Q: Which surface of the target, a bacterial MmcQ/YjbR family DNA-binding protein, does this 72-residue minibinder cover?

Target: MNAEDFRRIALGMADAAEGAHMGHPDFRVNGRIFATIHPDHQFGMVKLTPDQQERFVREHRATFAPEKGAWGRQGCTSVRLETADEDTLGEAMTLAWQNTATTRAAGRPRVKAARATRSSRKR

Starting binder: MPKYIMYIENKGKVTPVEFTPQGSDTKDPVIKELLWRAAFEIIDHDDADEYEDEFNLDGTEDDIYRVIVRRQ

Structure prediction before any mutation:
């Protein structure tokens, strides 16, 4: 698949709207981003939960991987577009949309402000 | 018109970069990636006043970028 296909699938979600940050497209529901396209246009990103991420990464190792940094630890998942299958990406996109549509407030970034608070400092 | 500054620390050097979530004039691809992630964060968290994170961009702990973003 390619960036245009990713965009089409994202905008197929109910009430999805296209925005942008730093000149690169993002896809929003209720004002919150559930997916975006990497600046290189070879990867997309979907906001999965950690459990969903683990499943997709395990089942589709060539296509899905955790995002870098705290985002990956929270479940944000990169999608290699060149290897992505439409049905699998559609499933991941639907989950990302659901997670975001039900997550309301400008919550505190719990893990994103982590400064390596917990998961990297020890076990 | 909210403006932000990102302080990027890597290998003992700190580089300040001014930006808005809409864009920046930097051409450095590493800085552009860091700004892209910061802009995402700002939008996703209702224009937070401050944000910080760190990245091992190559997946190792040997090349870590630490960022602090503040609204000006």
């Amino acid at each position: 698949m390619n960036a245009e296909d990713f965009r089409r699938i994202a905008l197929g979600m109910a009430d999805a709207a296209e925005g942008a940050h730093m000149g690169h497209p993002d896809f929003r529901v209720n004002g919150r981003i559930f997916a975006t396209i990497h600046p290189d246009h070879q990867f997309g990103m979907v906001k999965l939960t950690p459990d969903q991420q683990e499943r997709f990464v395990r089942e589709h190792r060539a296509t899905f991987a955790p995002e870098k940094g705290a985002w990956g630890r929270q479940g944000c998942t990169s999608v290699r577009l060149e290897t992505a299958d439409e049905d699998t990406l559609g499933e991941a996109m639907t989950l990302a949309w659901q997670n975001t549509a039900t997550t309301r407030a400008a919550g505190r970034p719990r893990v994103k402000a982590a400064r390596a608070t917990r998961s990297s400092r020890k076990r | 018109m909210p403006k932000y500054i990102m302080y990027i620390e890597n290998k003992g050097k700190v580089t300040p970069v001014e930006f808005t979530p809409q864009g920046s004039d930097t051409k450095d691809p590493v800085i552009k990636e860091l700004l892209w992630r910061a802009a995402f964060e700002i939008i996703d968290h209702d224009d937070a006043d401050e944000y910080e994170d760190e990245f091992n961009l190559d997946g190792t702990e040997d090349d870590i970028y630490r960022v602090i973003v503040r609204r000006q």

A: It covers a patch of strands and adjoining loops. The binder's helix lies across the target's His21, Met22 and Ile33 and reaches Trp71, with charged target residues such as Arg32, Lys47 and Glu67 nearby. All structures and binding outcomes here are computed, not measured.

Q: With the starting binder as the baseline, what does mutating its Pro21 to Val do?

A: It is expected to enhance affinity, and this variant becomes the baseline. Either residue in this loop makes a backbone-to-backbone hydrogen bond with the target's Met22, so the contacts do not explain the gain.

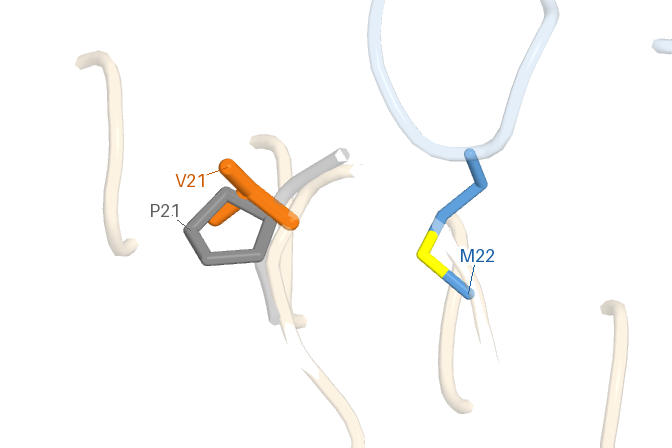
Binder Pro21 to Val, with the old side chain in gray, the new one in orange and target Met22 in blue. Dashes in these pictures mark polar contacts in a single prediction; the text follows the consensus of the predictions, so the two can differ.

Q: What about Asp44 to Asn, in the binder's helix?

A: Enhanced affinity is expected, so Asn44 is kept. Asp forms a salt bridge with target Lys47, whereas Asn rests against target Arg32 and Ile33 and hydrogen bonds to the latter's backbone. Binder Glu41 also gains a hydrogen bond to target Gln74. A neutral amide may be easier to bury here than a carboxylate.

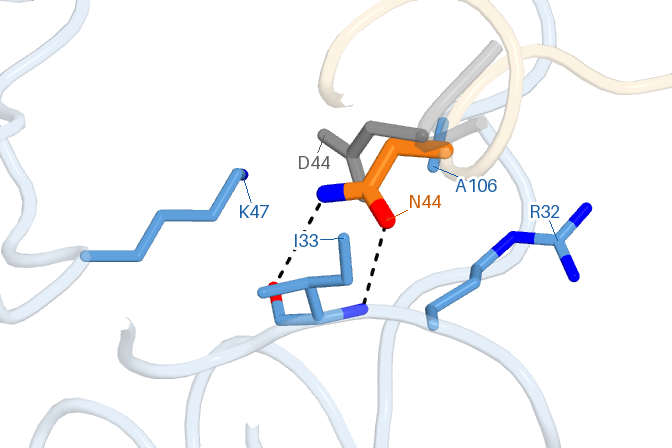
Binder Asp44 to Asn, with target Arg32, Ile33 and Lys47.

Q: And Leu57 to Tyr, in a binder loop?

A: Affinity is expected to stay about the same, and the baseline keeps Leu. Both side chains only graze target Lys68, so the aromatic ring seems to find little extra surface to cover.

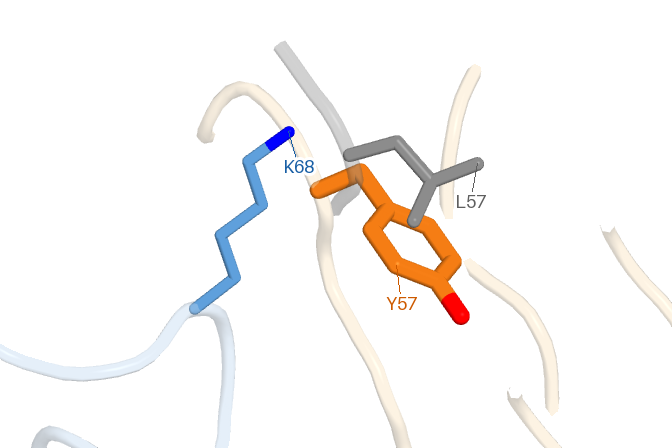
Binder Leu57 to Tyr beside target Lys68.

Q: How does the variant with binder His45 to Phe fare?

A: It is expected to reduce affinity, so His stays. This loop residue trades contact with target Arg108 and Pro109 for contact with target Ala106, and the binder settles differently. The polar imidazole may suit that stretch better than a purely hydrophobic ring.

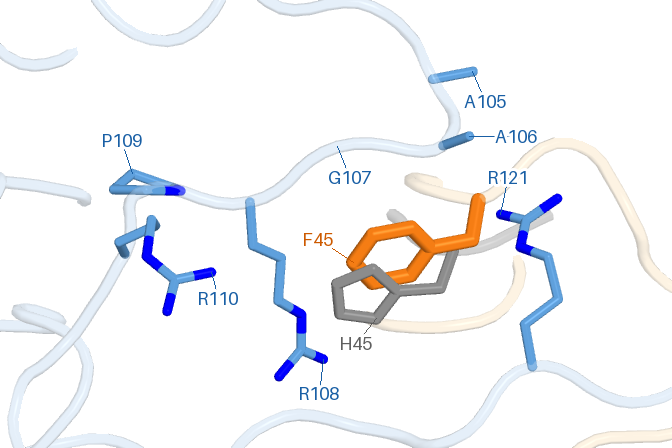
Binder His45 to Phe, with target Ala106, Arg108 and Pro109.

Q: What happens with Ile43 to Gln, in the binder's helix?

A: A large reduction in affinity is expected, and Ile is retained. Ile nestles against target His21, Arg28 and Ile33, which Gln only skims. The binder moves, losing the bond from its Glu41 to target Gln74 and the contact of its Asn44 with target Arg32. A flexible polar chain probably fills this site poorly.

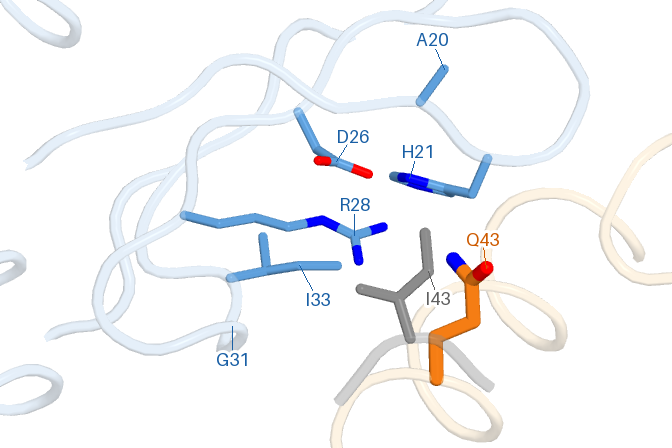
Binder Ile43 to Gln among target His21, Asp26, Arg28 and Ile33.

Q: What about Asp46 to Pro, in the loop after that helix?

A: This mutation is expected to enhance affinity and joins the baseline. A salt bridge to target Arg32 gives way to a light touch, so contacts alone do not account for the gain. Proline restricts the backbone and may hold the loop in a useful shape.

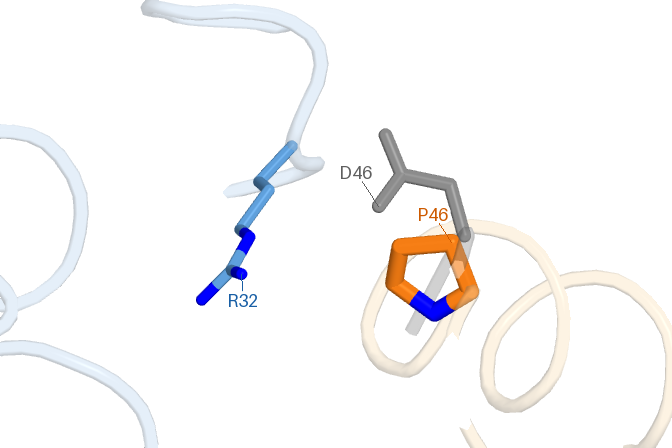
Binder Asp46 to Pro next to target Arg32.

Q: On that baseline, what does changing binder Asn44 to Asp do?

A: The reversal is expected to reduce affinity sharply, so Asn remains. Asp restores the salt bridge to target Lys47 and still bonds to the backbone of target Ile33, but the snug fit against target Arg32 and Ile33 goes and the binder repositions. Both comparisons at this position suggest that the amide's fit outweighs the charge pair.

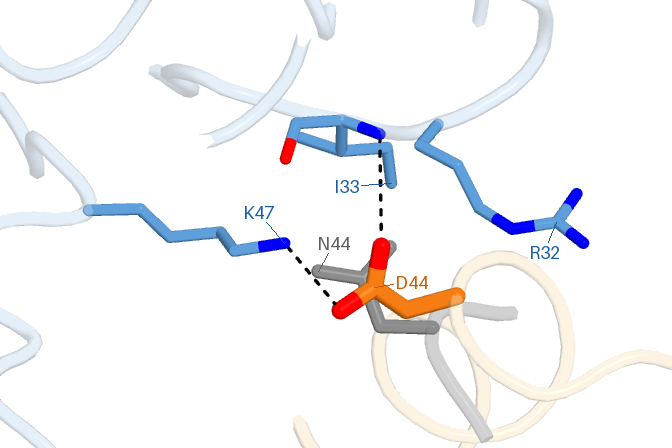
Binder Asn44 to Asp, with target Arg32, Ile33 and Lys47.

Q: And Asp58 to Leu, in a binder loop?

A: Little change in affinity is expected, and Asp stays. Asp brushes target Lys68, while Leu finds no lasting partner. Elsewhere, binder Glu41 gains contact with target Trp71 and binder Arg37 loses its bond to the backbone of target Lys68, changes that may offset each other.

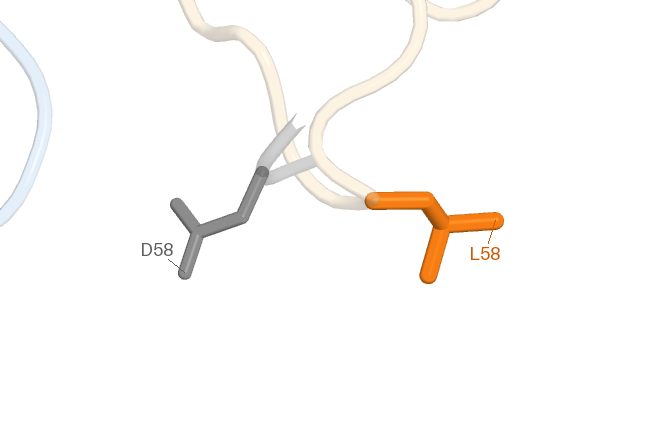
Binder Asp58 to Leu, with the old binder superimposed on the new pose.

Q: What comes of Glu52 to Tyr, in the binder's third strand?

A: It is expected to leave affinity essentially unchanged and is not carried forward. Glu makes no consistent contact, and Tyr only just reaches target Arg115, so the position appears peripheral.

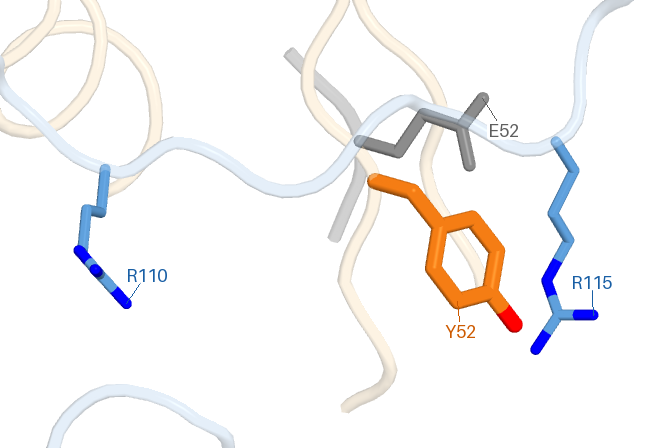
Binder Glu52 to Tyr, with target Arg110 and Arg115.

Q: How about binder Ile43 to Leu?

A: Leu is expected to reduce affinity, so the baseline keeps Ile. Contact with target His21 and Ile33 survives, but that with target Arg28 is lost, as is the bond from binder Arg37 to the backbone of target Lys68. Alongside the larger penalty for Gln, this suggests that hydrophobicity and the position of the side chain's branch both matter.

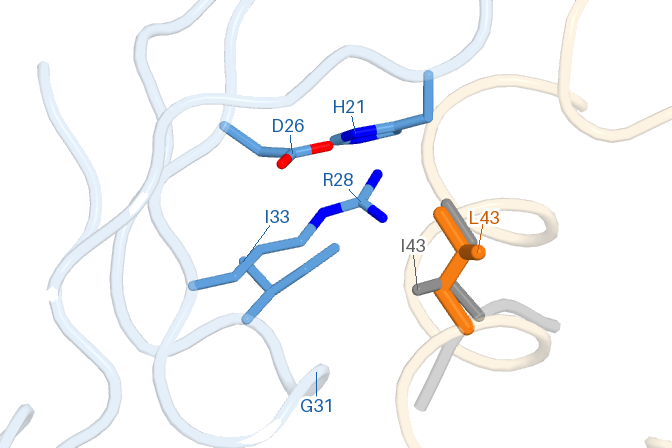
Binder Ile43 to Leu among target His21, Arg28 and Ile33.

Q: And Phe55 to Ile, in the binder's third strand?

A: This variant is expected to enhance affinity and becomes the baseline. Phe has no stable contact with the target, whereas Ile lies against the target's Lys68 and Gly69. Its compact shape may fit that loop better, and beta-branched residues generally suit strands.

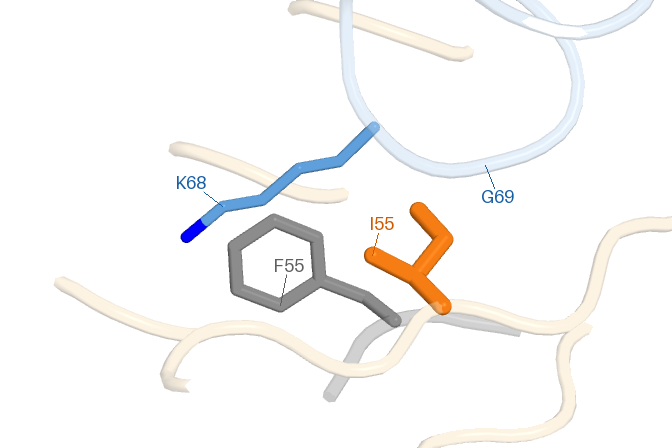
Binder Phe55 to Ile beside target Lys68 and Gly69.

Q: In the same strand, what does Asp53 to Ala do?

A: It is expected to reduce affinity greatly, and Asp is kept. Asp sits against target Gly69 and Ala70, hydrogen bonds to the latter's backbone and forms a salt bridge with target Arg73. Ala loses all of this, merely brushing target Ala113 as the binder moves. The carboxylate probably anchors the strand at the start of the target's helix.

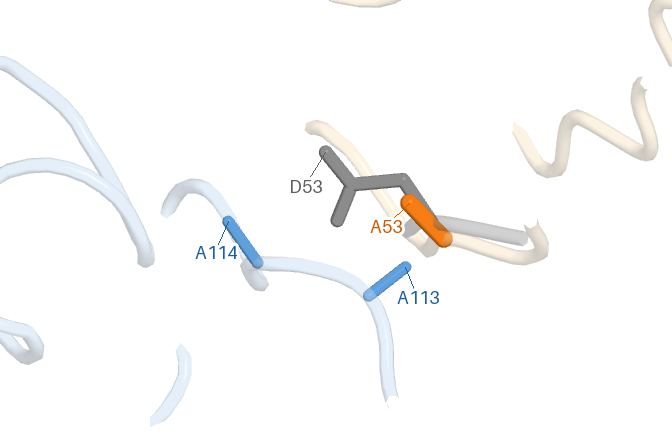
Binder Asp53 to Ala, with the old binder superimposed on the new pose near target Ala113 and Ala114.

Q: What about Arg37 to Glu, in the binder's helix?

A: Much reduced affinity is expected, so Arg stays. On the target, Arg pairs with Glu67, hydrogen bonds to the Lys68 backbone and engages Trp71 through packing and a backbone hydrogen bond. Glu keeps only the packing, and the binder is displaced. The reversed charge likely turns attraction to target Glu67 into repulsion.

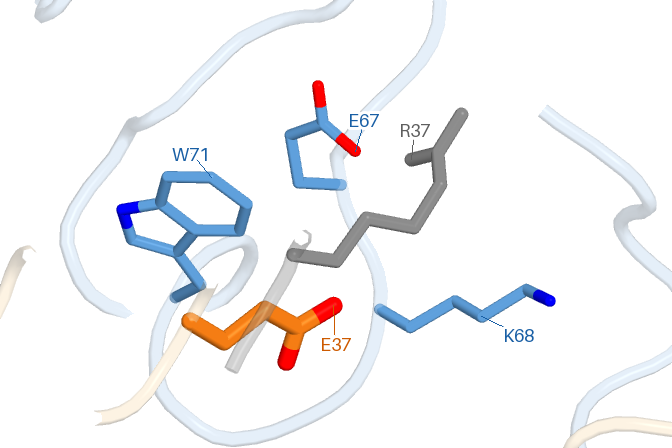
Binder Arg37 to Glu, with target Glu67, Lys68 and Trp71.

Q: How does binder Ile55 to Ser compare?

A: The mutation is expected to reduce affinity and is left out. Ser hardly reaches target Lys68 and Gly69, and the backbone hydrogen bond from binder Arg37 to target Trp71 disappears. Ser may be too small and polar for this spot, while the earlier Phe suggests that bulk alone is insufficient.

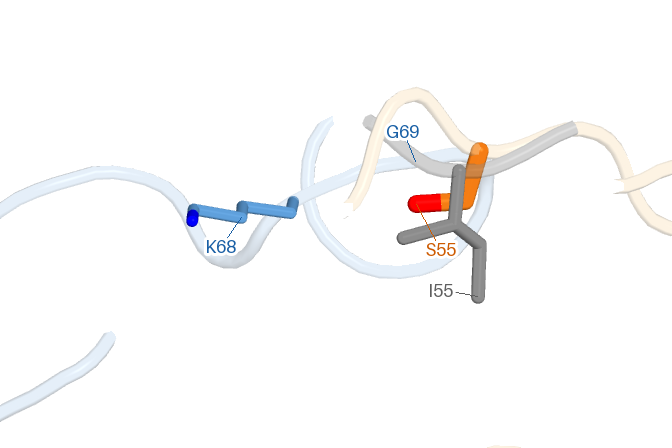
Binder Ile55 to Ser beside target Lys68 and Gly69.

Q: And Glu41 to His, in the binder's helix?

A: Reduced affinity is expected, so Glu remains. Glu hydrogen bonds to target Gln74, whereas His makes no persistent contact. The stiffer ring may be unable to place a bonding atom where the carboxylate does.

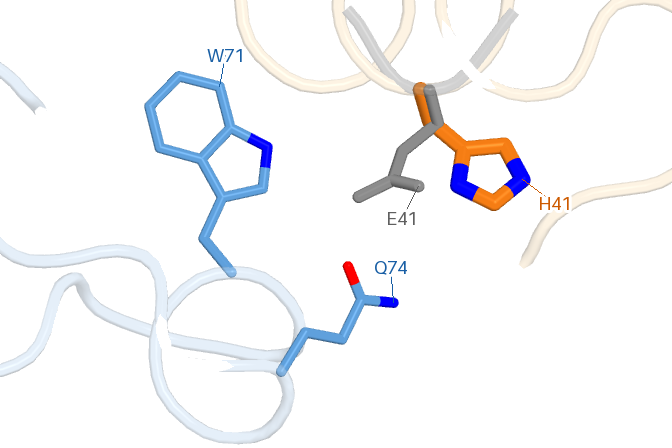
Binder Glu41 to His, with target Trp71 and Gln74.

Q: What does Gln22 to Ala, in a binder loop, do?

A: Affinity is expected to hold roughly level, and the baseline keeps Gln. Gln makes glancing contact with target Ala20, Met22 and Gly23, and Ala still skims the latter pair. The longer side chain apparently contributes little.

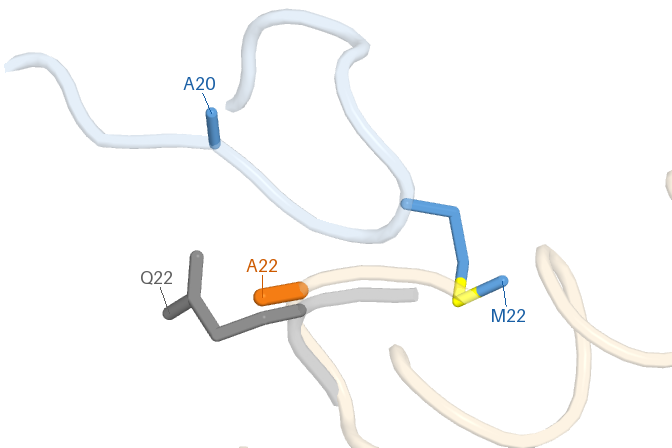
Binder Gln22 to Ala near target Ala20 and Met22.

Q: What about Trp36 to His, in the binder's helix?

A: This is expected to reduce affinity markedly, and Trp is retained. Trp hydrogen bonds to target His21 and spreads across the target's His21, Met22, His24, His38, Pro39 and Trp71. His keeps the bond but loses target Met22, His38 and Pro39. The binder also moves, and its Arg37 parts from target Glu67. The smaller ring probably leaves the site underfilled.

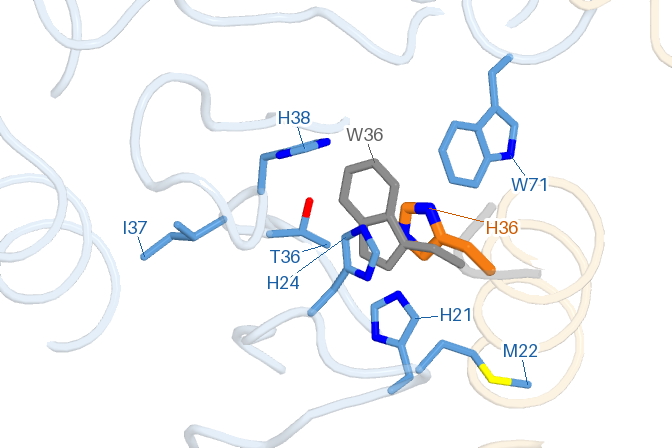
Binder Trp36 to His among target His21, Met22, His24, His38 and Trp71.

Q: And binder Trp36 to Tyr?

A: Here too a large reduction in affinity is expected, leaving Trp in place. Tyr holds on to target Met22, but misses target His38 and Pro39 and the hydrogen bond to target His21. Binder Arg37 again loses its salt bridge. Of these rings, only the indole seems to combine enough reach with a well-placed hydrogen bond.

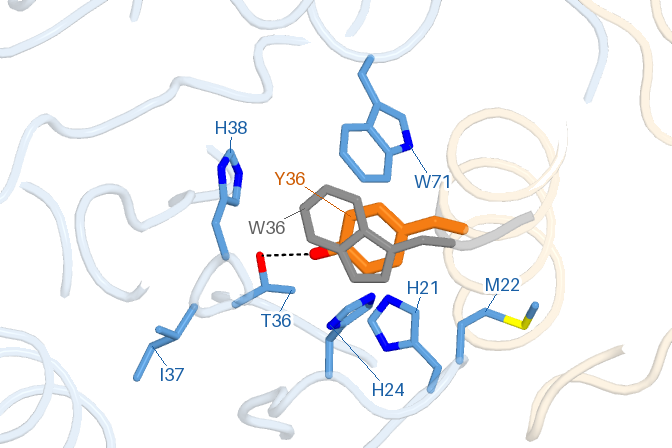
Binder Trp36 to Tyr among target His21, Met22, His24, His38 and Trp71.

Q: How does Asp47 to Ile, in the loop after the binder's helix, fare?

A: It is expected to reduce affinity steeply, so Asp stays. Asp lies against target Ala106 and Gly107 and hydrogen bonds to the glycine's backbone, while Ile makes no lasting contact. A hydrocarbon side chain cannot accept that bond, which may release this target loop.

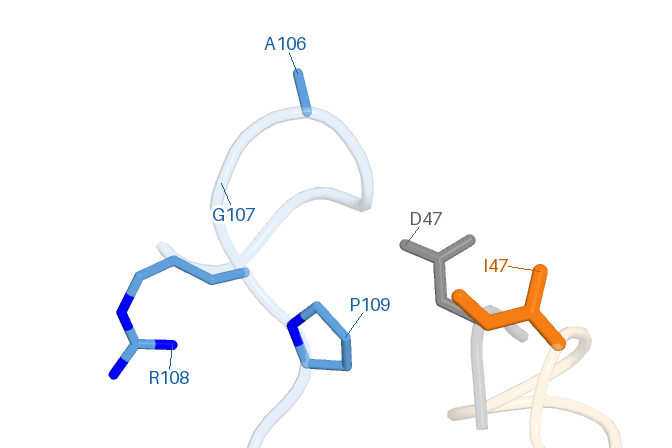
Binder Asp47 to Ile, with target Ala106, Gly107, Arg108 and Pro109.

Q: Which variant ranks best overall?

A: The one combining Pro21 to Val, Asp44 to Asn, Asp46 to Pro and Phe55 to Ile. Together these mutations are expected to enhance affinity greatly over the starting binder, and the interface is predicted with confidence.

Its sequence: MPKYIMYIENKGKVTPVEFTVQGSDTKDPVIKELLWRAAFEIINHPDADEYEDEINLDGTEDDIYRVIVRRQ

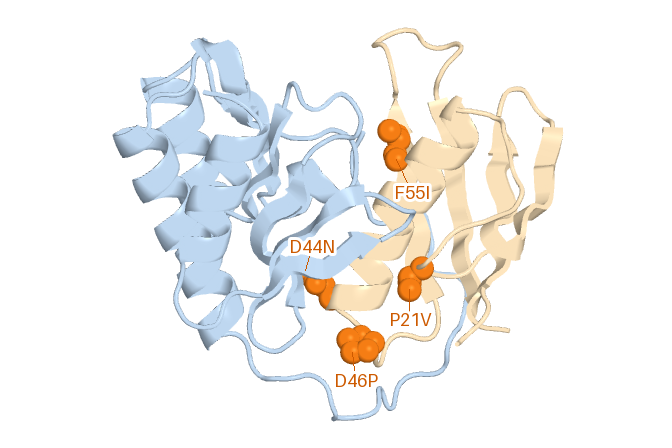
The whole final complex, with the target in pale blue, the binder in pale orange and the side chains that differ from the start as orange spheres.

Q: So what does this target want from a binder?

A: The predictions favor a helix with closely fitted hydrophobic side chains: binder Trp36 spanning the site from target His21 to Pro39, and binder Ile43 against target His21, Arg28 and Ile33. Binder Leu35, Ala39 and Phe40 add packing, though no variant tests them. The helix's favored polar residues are Arg37 facing target Glu67, Glu41 reaching target Gln74, and neutral Asn44 beside target Ile33.

Outside the helix, they favor binder Asp47 and Asp53, whose carboxylates meet the target's backbone, with Asp53 also pairing with target Arg73. Branched, hydrophobic Ile55 on the binder suits the target's Lys68 and Gly69, and Val21, His45 and Pro46 are preferred in the binder's loops. The mutations tried at binder positions 22, 52, 57 and 58 matter little.

On the binder, the predictions argue against smaller rings at 36, an acid at 37 or 44, His at 41, Gln or Leu at 43, Phe at 45, Ser or Phe at 55, and nonpolar replacements at 47 or 53. A salt bridge alone is a poor guide: predicted affinity falls with the mutations that remove one at 37 and 53, yet rises with those at 44 and 46.